# Reading a Nanobody Interface on a Bacillus DUF4288 Domain

One asparagine near the end of a nanobody's third binding loop reaches into a bend of its target, where protein backbone lies exposed. What would another side chain do there, or at the positions around it?

The target is a DUF4288 domain-containing protein from Bacillus, and the binder is a nanobody. Every structure and binding outcome here is a computed estimate that only experiments could confirm. Residue numbers simply count along each chain.

Target sequence: MRQLYSAKLLFESISSPSNMPDKIFEERIILVRAKNHRKVKDIVKKSFPEETFENAAGGQTTIKLAAILDVFELIDHLDQESLHLSEVYSRHLIFDKETSAKEAIEAYSLDK

Starting nanobody: EVQLVESGGGLVQAGGSLRLSCVASGIKLSDYFTAWYRQPPGNERDWVATIGRFTTEYADSVKGRFTVSRDNAKNTLYLQMNSLEPEDTATYYCWDHFQNIWGQGTLVTVSS

The predicted pose of the binder on its target:
């Protein structure tokens, strides 16, 4: 029996020539139907192979799946017509007691 | 050949508003990841905002004041800039992630 999962993915972009000040990562949350948690990872890795192509700046752009950051099993709420405010991803983040919301936000920004 | 052309820059008083455009040719903006950057006089280019296929994201310094949007029929990216401050003075560029190219830029000057 296949279940519904939410997978949080991190993609890395590498471009030549080097002509921009920042390093870019893309975070995606996708839905996957699979038999179990391990199968989700296998499906994702097969579905998002590394791609390299010539770009308009005379070099190459490479997009690759750098990591599967998390996998979360969902109840099948999304097969019903109740999508508004549906929770498709959730986890608790646990910090030291004195941590402010601003500090927690800073810690979860992706570095450049 | 892929080309990005910015327009809409000019002189505006602090507190005012301005709308920038980035017209694309050779790519469909709805399929791509495009960003606004700005280069203040004598400084490096800084990230301002990003529009992907499904999401938008903003630098902390412009959140709540700037809005990025896309008109797919005109293949045009917009940056609506409200509550402008002298620190927003810069040449504004659009950049395409996959093609790794920049536009020529449009100058925005905010007077006090």
């Amino acid at each position: 029996m296949r279940q519904l999962y939410s997978a949080k993915l991190l993609f890395e972009s590498i471009s030549s020539p080097s002509n921009m000040p920042d390093k870019i990562f893309e975070e995606r949350i996708i839905l996957v139907r699979a038999k179990n948690h391990r199968k989700v990872k296998d499906i994702v890795k097969k579905s998002f192979p590394e791609e390299t192509f010539e770009n308009a700046a005379g070099g190459q752009t490479t997009i690759k799946l750098a990591a599967i950051l998390d996998v979360f099993e969902l109840i099948d709420h999304l097969d019903q017509e109740s999508l508004h405010l549906s929770e498709v991803y959730s986890r608790h983040l646990i910090f030291d007691k004195e941590t402010s919301a601003k500090e927690a936000i800073e810690a979860y920004s992706l570095d450049k | 050949e892929v080309q990005l052309v910015e327009s809409g820059g000019g002189l505006v008083q602090a507190g005012g508003s301005l709308r920038l455009s980035c017209v694309a040719s050779g790519i469909k903006l709805s399929d791509y990841f495009t960003a606004w950057y700005r280069q203040p006089p004598g400084n490096e280019r800084d990230w301002v905002a990003t529009i992907g296929r499904f999401t938008t994201e903003y630098a902390d310094s412009v959140k709540g004041r700037f809005t990025v949007s896309r008109d797919n029929a005109k293949n045009t990216l917009y940056l609506q800039m409200n509550s402008l401050e002298p620190e927003d003075t810069a040449t504004y560029y659009c950049w395409d992630h996959f093609q790794n190219i920049w536009g020529q830029g449009t100058l925005v000057t905010v007077s006090s």

The asparagine is N100 in CDR3. Its side chain hydrogen-bonds to the backbone of the target's P17, its own backbone bonds to the target's N19, and it packs against the target's S15 and N55. Nearby, the binder's F98 lies on the target's F53 and I63, Q99 pairs with A56, and the framework residues Y37 and W102 cover M20 and P21. Each design below is compared with the best so far, the reference, which at first is the starting nanobody.

## The end of CDR3 and the target's S15 to N19 stretch

Predict what N to D at position 100 does to target engagement, given the contacts just described. Engagement is probably weaker, so the reference stays. The model cannot place the aspartate with confidence. It is similar in size to asparagine but negatively charged, and that charge may suit this spot poorly.

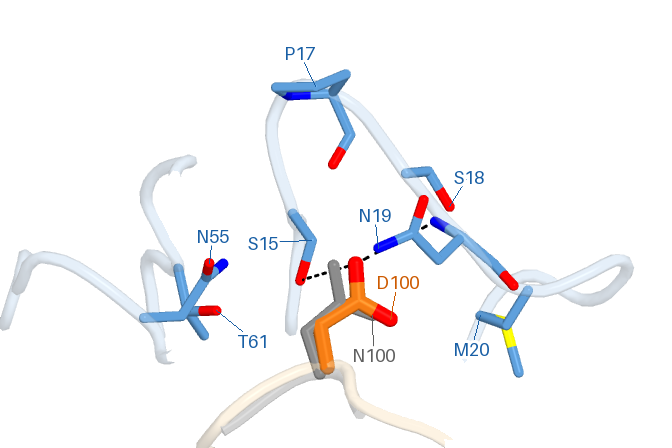
Close-up of N to D at position 100, with the old side chain gray, the new one orange and the target's residues, including P17, N19 and N55, blue. In every panel, a dashed line is a polar contact in that particular model; the text counts only contacts that most of the models share.

Now three mutations together: H to Y at 97, F to R at 98 and Q to E at 99. H97 bonds to and packs on the target's S13 and also touches I24; F98 covers F53 and I63, with a backbone bond to T61; Q99 holds A56. Do we lose affinity? No, it is predicted to stay about level, and the reference is kept. Y97 now also reaches the target's I63 and H92, R98 forms a salt bridge with E51, and E99 keeps its A56 contacts. Why these additions bring no predicted gain, the contacts don't say.

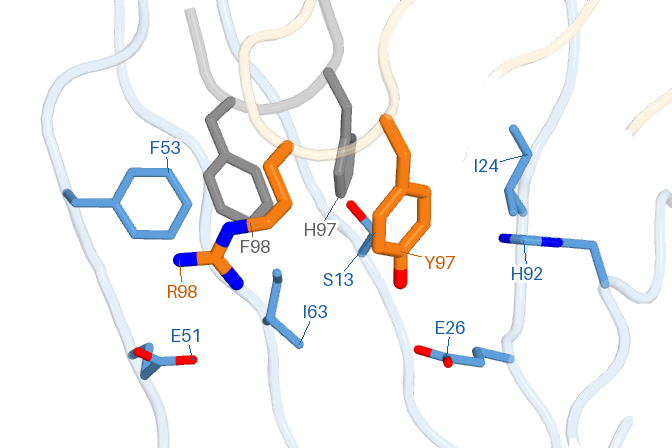
H to Y at 97 and F to R at 98, near the target's S13, I24, E51, F53 and H92.

Take F to L at 33, N to P at 100 and I to R at 101. In the reference, F33 touches the target's I24, N100 holds the S15 to N19 stretch, and I101 rests on A56. Does binding go down? Yes, and by a large margin in the prediction; the reference remains. None of the three new residues has a trustworthy position. Proline lacks asparagine's polar side chain and arginine puts charge where a greasy residue sat, so either could contribute, but the trio can't be untangled.

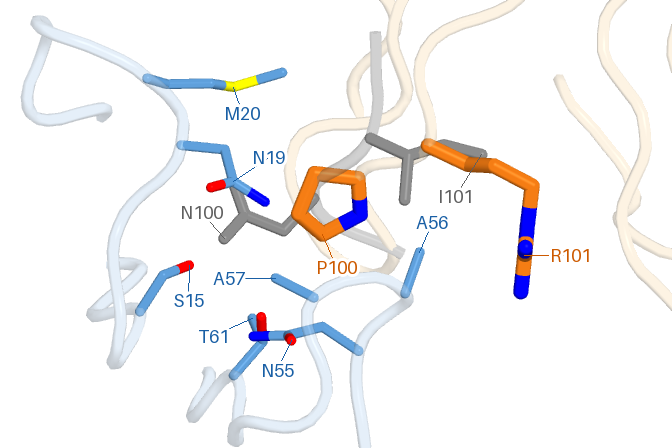
N to P at 100 and I to R at 101, near the target's S15, N19, N55 and A56.

Claim: with N to S at position 100, replacing the side chain that bonds to P17's backbone and packs on S15 and N55, the design binds better than the reference. Disagree; it is predicted to bind worse, and the reference stands. Serine keeps the bonds to P17 and N19 and even adds a side-chain bond to N19, but the packing on S15 and N55 is gone. Serine is probably too small to fill the space.

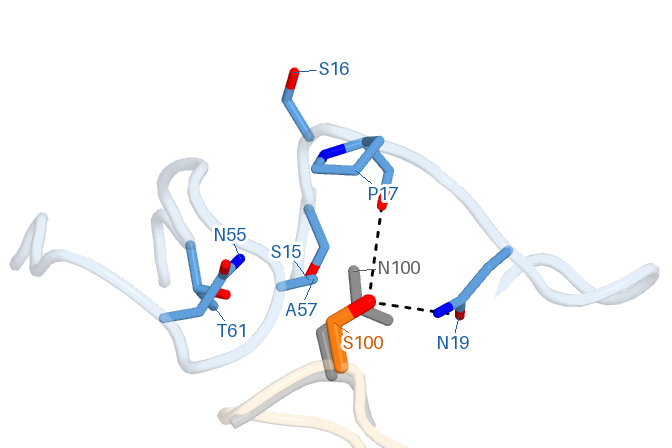
N to S at position 100, near the target's S15, P17, N19 and N55.

What about a long side chain in the same place, N to R at position 100? Compared with the reference, has binding improved? No, it is expected to decline, and the reference is unchanged. R100 packs on the target's S15, M20 and N55 but loses the bonds to P17 and N19. Elsewhere, W102 loses its bond to N19's backbone. Arginine's length and charge probably don't make up for the lost hydrogen bonds.

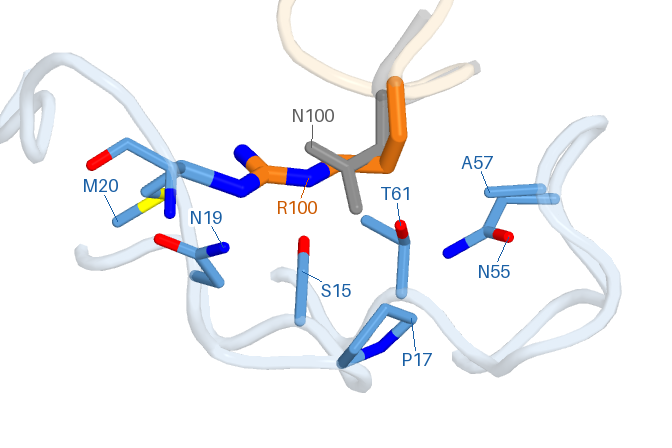
N to R at position 100, near the target's S15, P17, M20 and N55.

Rate N to H at position 100, again replacing the asparagine that bonds to P17 and N19: positive, negative or null? Negative, most likely, so the reference holds. The histidine's position is uncertain. Its ring is bulkier than asparagine's side chain and may fit less well.

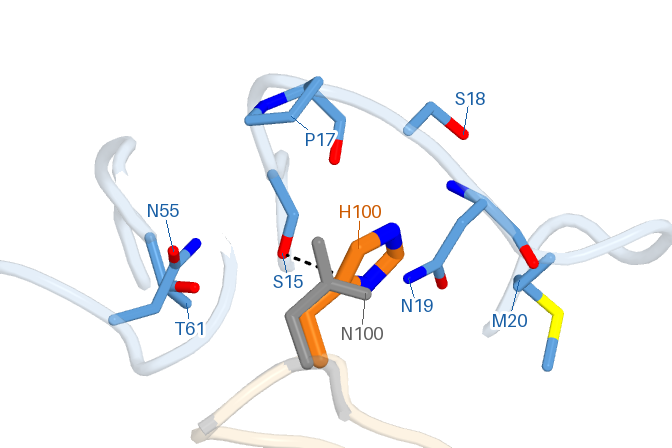
N to H at position 100, near the target's S15, P17, N19 and N55.

Predict the effect of F to L at 98, Q to D at 99 and N to T at 100 together. These replace the residues on F53 and I63, on A56, and on the S15 to N19 stretch. Engagement is probably much weaker, and the reference stays. No new side chain is placed confidently. Aspartate is shorter than glutamine and charged, which may cost the A56 contact, but no single mutation can be blamed.

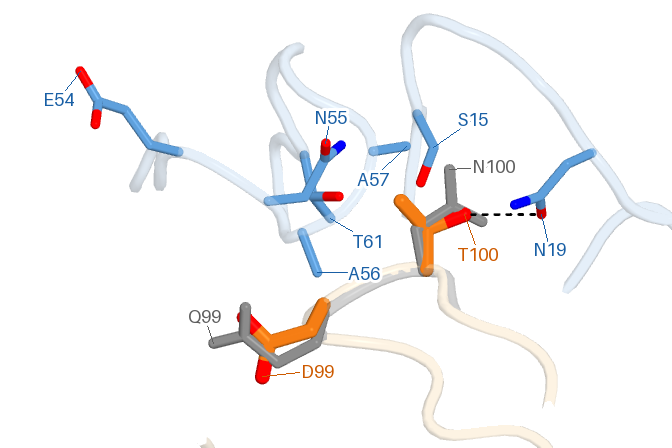
Q to D at 99 and N to T at 100, near the target's S15, N19, N55 and A56.

## The strand face and the loop beside it

If we make F to I at position 98 alone, where the phenylalanine packs on the target's F53 and I63 and its backbone bonds to T61, do we lose affinity? No, the prediction is that we gain it, and this design becomes the reference. I98 keeps F53 and the T61 bond, though its contact with I63 drops out. A smaller greasy side chain may simply fit better here.

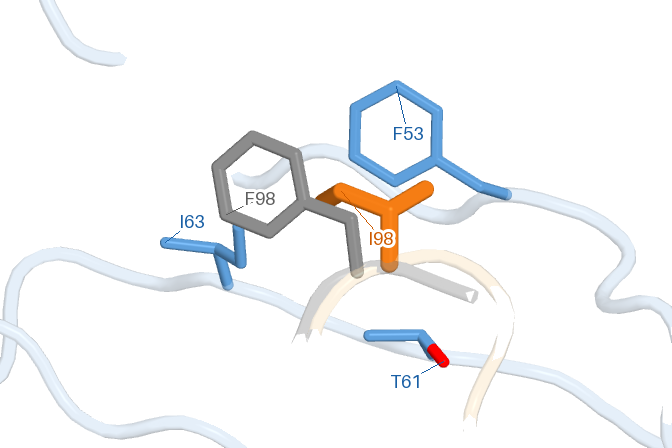
F to I at position 98, near the target's F53, T61 and I63.

In the new reference, N100 also has a side-chain bond to the target's N19, besides its contacts with S15, P17 and N55. After N to F at position 100, does binding go down? Yes, it is predicted to fall a long way, and the reference is kept. The ring has no reliable position. Phenylalanine is large, and its side chain can't form the hydrogen bonds asparagine makes.

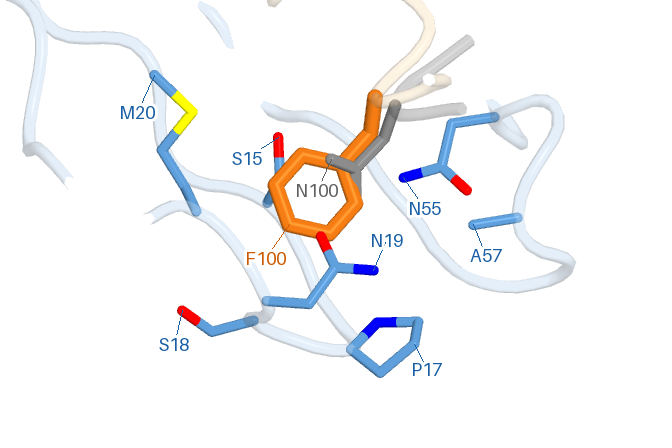
N to F at position 100, near the target's S15, P17, N19 and M20.

Claim: H to L at position 97, where the histidine bonds to the target's S13 and packs on S13 and I63, improves on the reference. Agree, it is predicted to bind better, and it becomes the new reference. L97 packs on S13 and I24, while I98 touches I63 again. Y37's contact with P21 and N100's side-chain bond to N19 disappear. Leucine's greasy surface probably suits I24 better than histidine's polar ring.

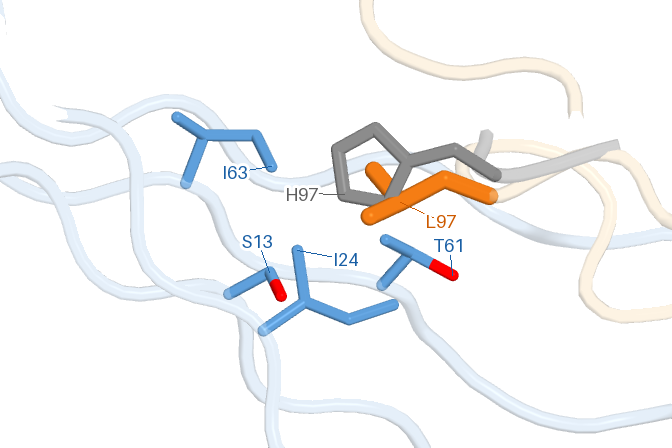
H to L at position 97, near the target's S13, I24, T61 and I63.

Next come K to T at 28, F to M at 33 and T to S at 55. F33 packs on the target's I24; the other two have no steady target contact. Compared with the reference, has binding improved? Yes, by prediction, and all three mutations are carried forward. M33 still packs on I24, and positions 28 and 55 still touch nothing steadily. The contacts don't explain the gain or show which mutation matters.

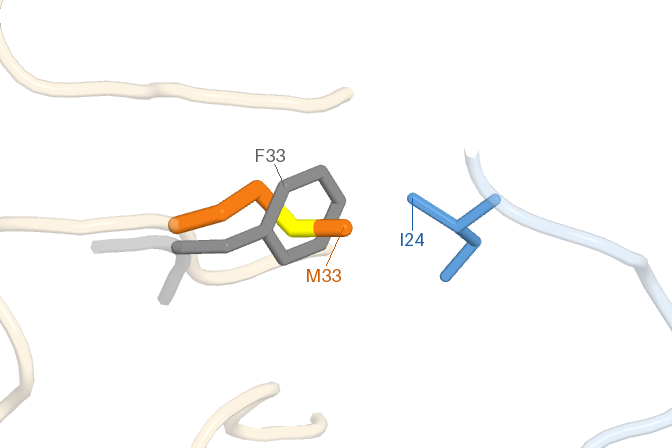
F to M at position 33, near the target's I24.

## The A56 edge and the bend beside it

Rate I to L at position 101, where the isoleucine packs on the target's A56 and A57. Null, most likely, so the reference is unchanged. L101 keeps A56 but not A57, and L97 gains packing on S13. The two residues are equally greasy and similar in size, which may be why little changes.

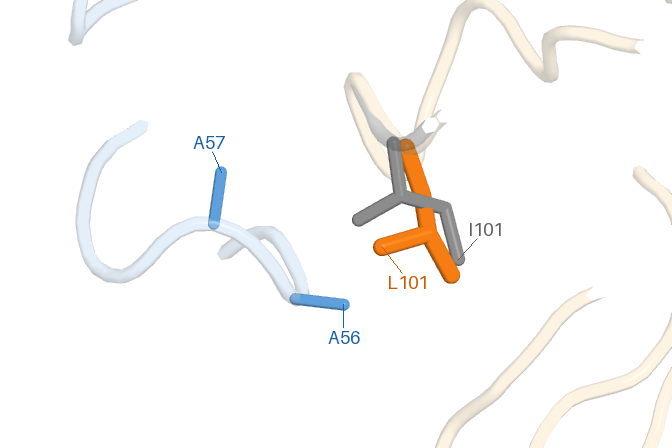
I to L at position 101, near the target's A56 and A57.

In this reference N100's side chain bonds to the backbones of both S16 and P17 on the target, alongside its N19 and packing contacts. Predict the consequence of N to L there. Engagement is probably much weaker, and the reference stays. L100 keeps the packing on S15 and N55 and the backbone bond to N19, but the side-chain bonds vanish. Leucine is close to asparagine in size but nonpolar, so lost polarity is the likely cost.

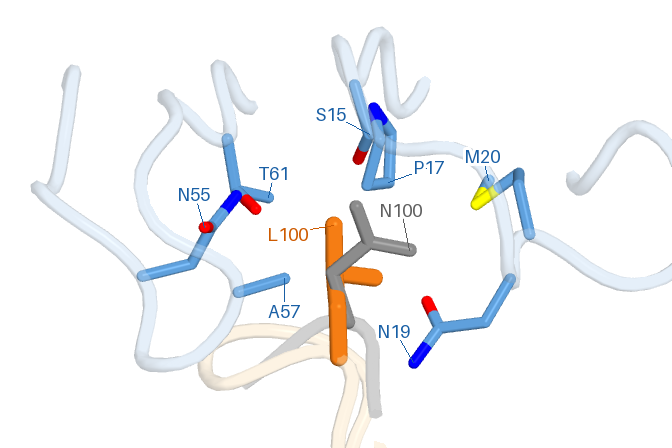
N to L at position 100, near the target's S15, P17, N19 and N55.

Suppose we combine Y to N at 58, I to V at 98 and N to Y at 100. Y58 has no steady target contact, I98 covers F53 and I63, and N100 holds S16, P17 and N19. Do we lose affinity? Yes, a large predicted loss; the reference is kept. Yet Y100 touches more of the target than N100 did, including S18 and M20, and bonds to N19's backbone. It does lose the bonds to S16 and P17, and V98 no longer touches I63. The contacts don't settle which change hurts.

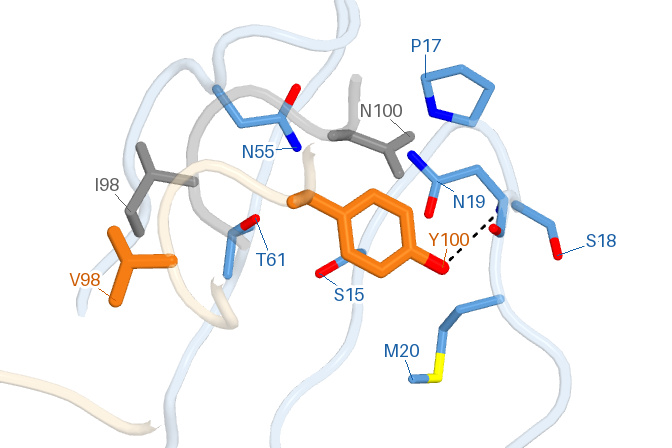
I to V at 98 and N to Y at 100, near the target's S15, P17, N19 and M20.

Y32 lightly brushes the target's R28 and I63, Y58 makes no steady contact, and I101 packs on A56 and A57. After Y to N at 32, Y to D at 58 and I to V at 101, is binding weaker? Yes, it is predicted to go down, so the reference stays. None of the new residues touches the target steadily. Valine is smaller than isoleucine and may fall short of the alanines, though the other two mutations could share the cost.

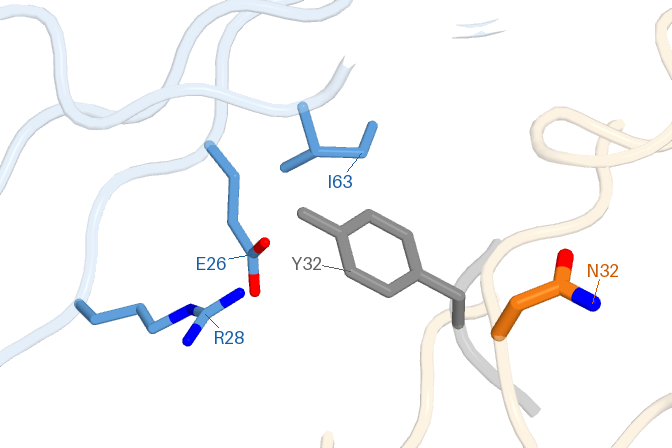
Y to N at position 32, near the target's E26, R28 and I63.

Claim: N to V at position 100, replacing the bonds to S16, P17 and N19, beats the reference. Disagree; it is predicted to bind far worse, and the reference remains. V100 keeps only its packing on N55, while Y37 and W102 both lose M20. Valine's side chain can't hydrogen-bond, which probably leaves the exposed backbone unsatisfied.

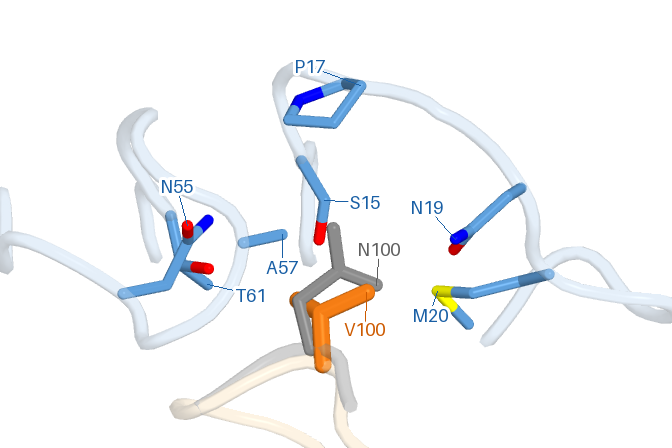
N to V at position 100, near the target's S15, P17, N19 and N55.

Threonine is similar in size to valine but polar. With N to T at position 100, in place of the same asparagine contacts, has binding improved on the reference? No, it is expected to decline, and the reference holds. T100 keeps the backbone bond to N19 and gains a side-chain bond to N55, but loses those to S16 and P17. Being polar is apparently not enough; threonine's shorter side chain may not reach the same partners.

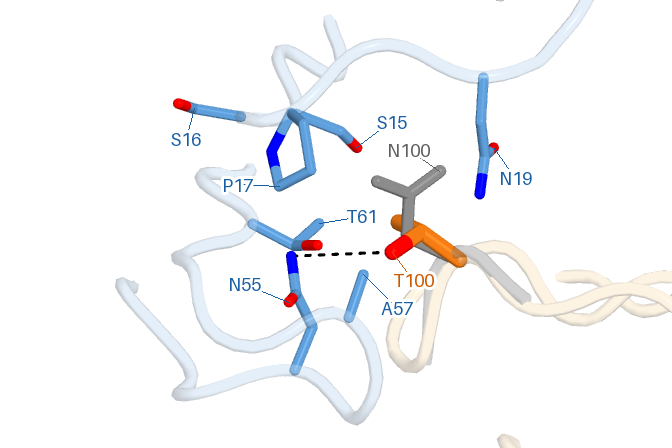
N to T at position 100, near the target's S16, P17, N19 and N55.

## Back to the strands, through positions 97 and 98

Rate Y to G at 58, L to F at 97 and I to T at 98 as a set. Y58 touches nothing steadily, L97 makes only light contact around S13 and I24, and I98 packs on F53 and I63. Negative, most likely, and strongly so; the reference stays. F97 packs firmly on S13, I24 and I63, but T98 loses I63 and M33 loses I24. Threonine is more polar than isoleucine, a possible cost against this greasy surface, though the set can't be separated.

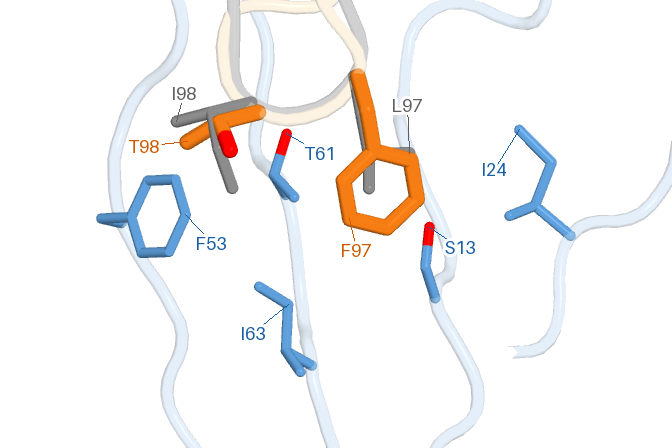
L to F at 97 and I to T at 98, near the target's S13, I24, F53 and I63.

Finally, M to L at 33, L to R at 97 and I to L at 98 replace the residue on I24, the light contacts around S13, and the packing on F53 and I63. What happens to engagement? It is probably weaker, so the reference is unchanged. R97 bonds to S13, but L33 has no steady contact and L98 no longer touches I63. Arginine's charge may sit badly near I24, yet any of the three could be responsible.

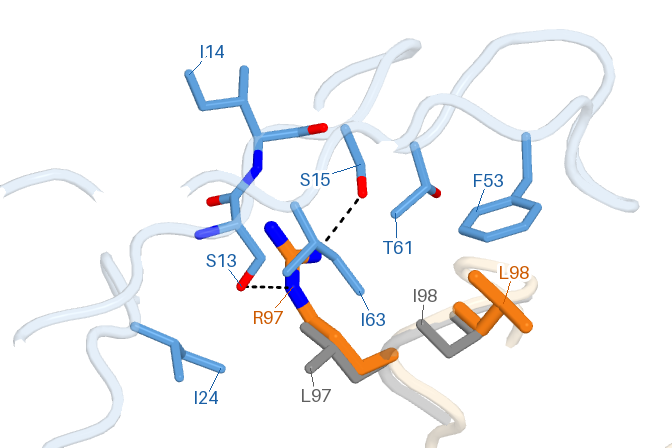
L to R at 97 and I to L at 98, near the target's S13, I24, F53 and I63.

## What this target wants from a binder

The best design is therefore the starting nanobody with F98I, H97L and the trio K28T, F33M and T55S. It is predicted to bind far better than the start, with moderate confidence in its modelled interface.

Final nanobody: EVQLVESGGGLVQAGGSLRLSCVASGITLSDYMTAWYRQPPGNERDWVATIGRFSTEYADSVKGRFTVSRDNAKNTLYLQMNSLEPEDTATYYCWDLIQNIWGQGTLVTVSS

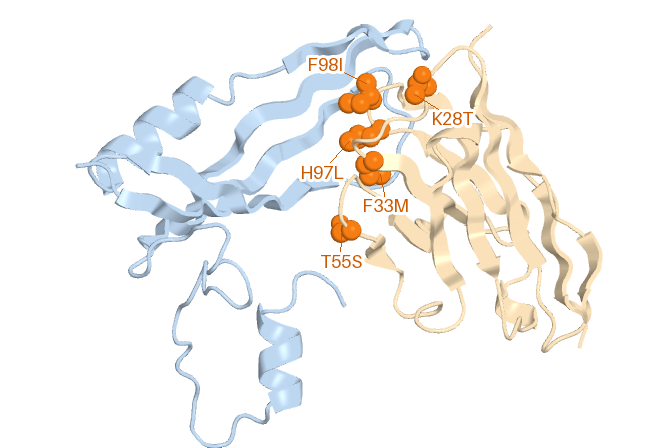
The whole final complex, with the target pale blue, the binder pale orange and the side chains that differ from the start shown as orange spheres.

The predictions favor asparagine at position 100 above all. Every replacement tried alone, whether charged, small, bulky or greasy, is predicted to weaken binding. The best explanation is that asparagine combines a fitting size with side-chain bonds to the target's backbone at S16 and P17. Keeping only the packing, or only the bonds, falls short.

Along the strands, they favor greasy side chains of moderate size: isoleucine at 98 over phenylalanine, and leucine at 97 over histidine. Valine, threonine and leucine at 98, and phenylalanine and arginine at 97, appear only in losing combinations, so the case against each is weaker. Methionine at 33 fits against I24, but its own share of the gain is unknown.

At 101, isoleucine and leucine look interchangeable against A56; valine and arginine are doubtful, having been tried only in company. Q99's pairing with A56 seems worth keeping, as do Y37 and W102 over M20 and P21, though that rests on contacts, since neither framework residue was varied.

Above all, avoid trading N100's particular bonds for sheer contact: tyrosine there touches more of the target, yet its design is predicted to bind far worse.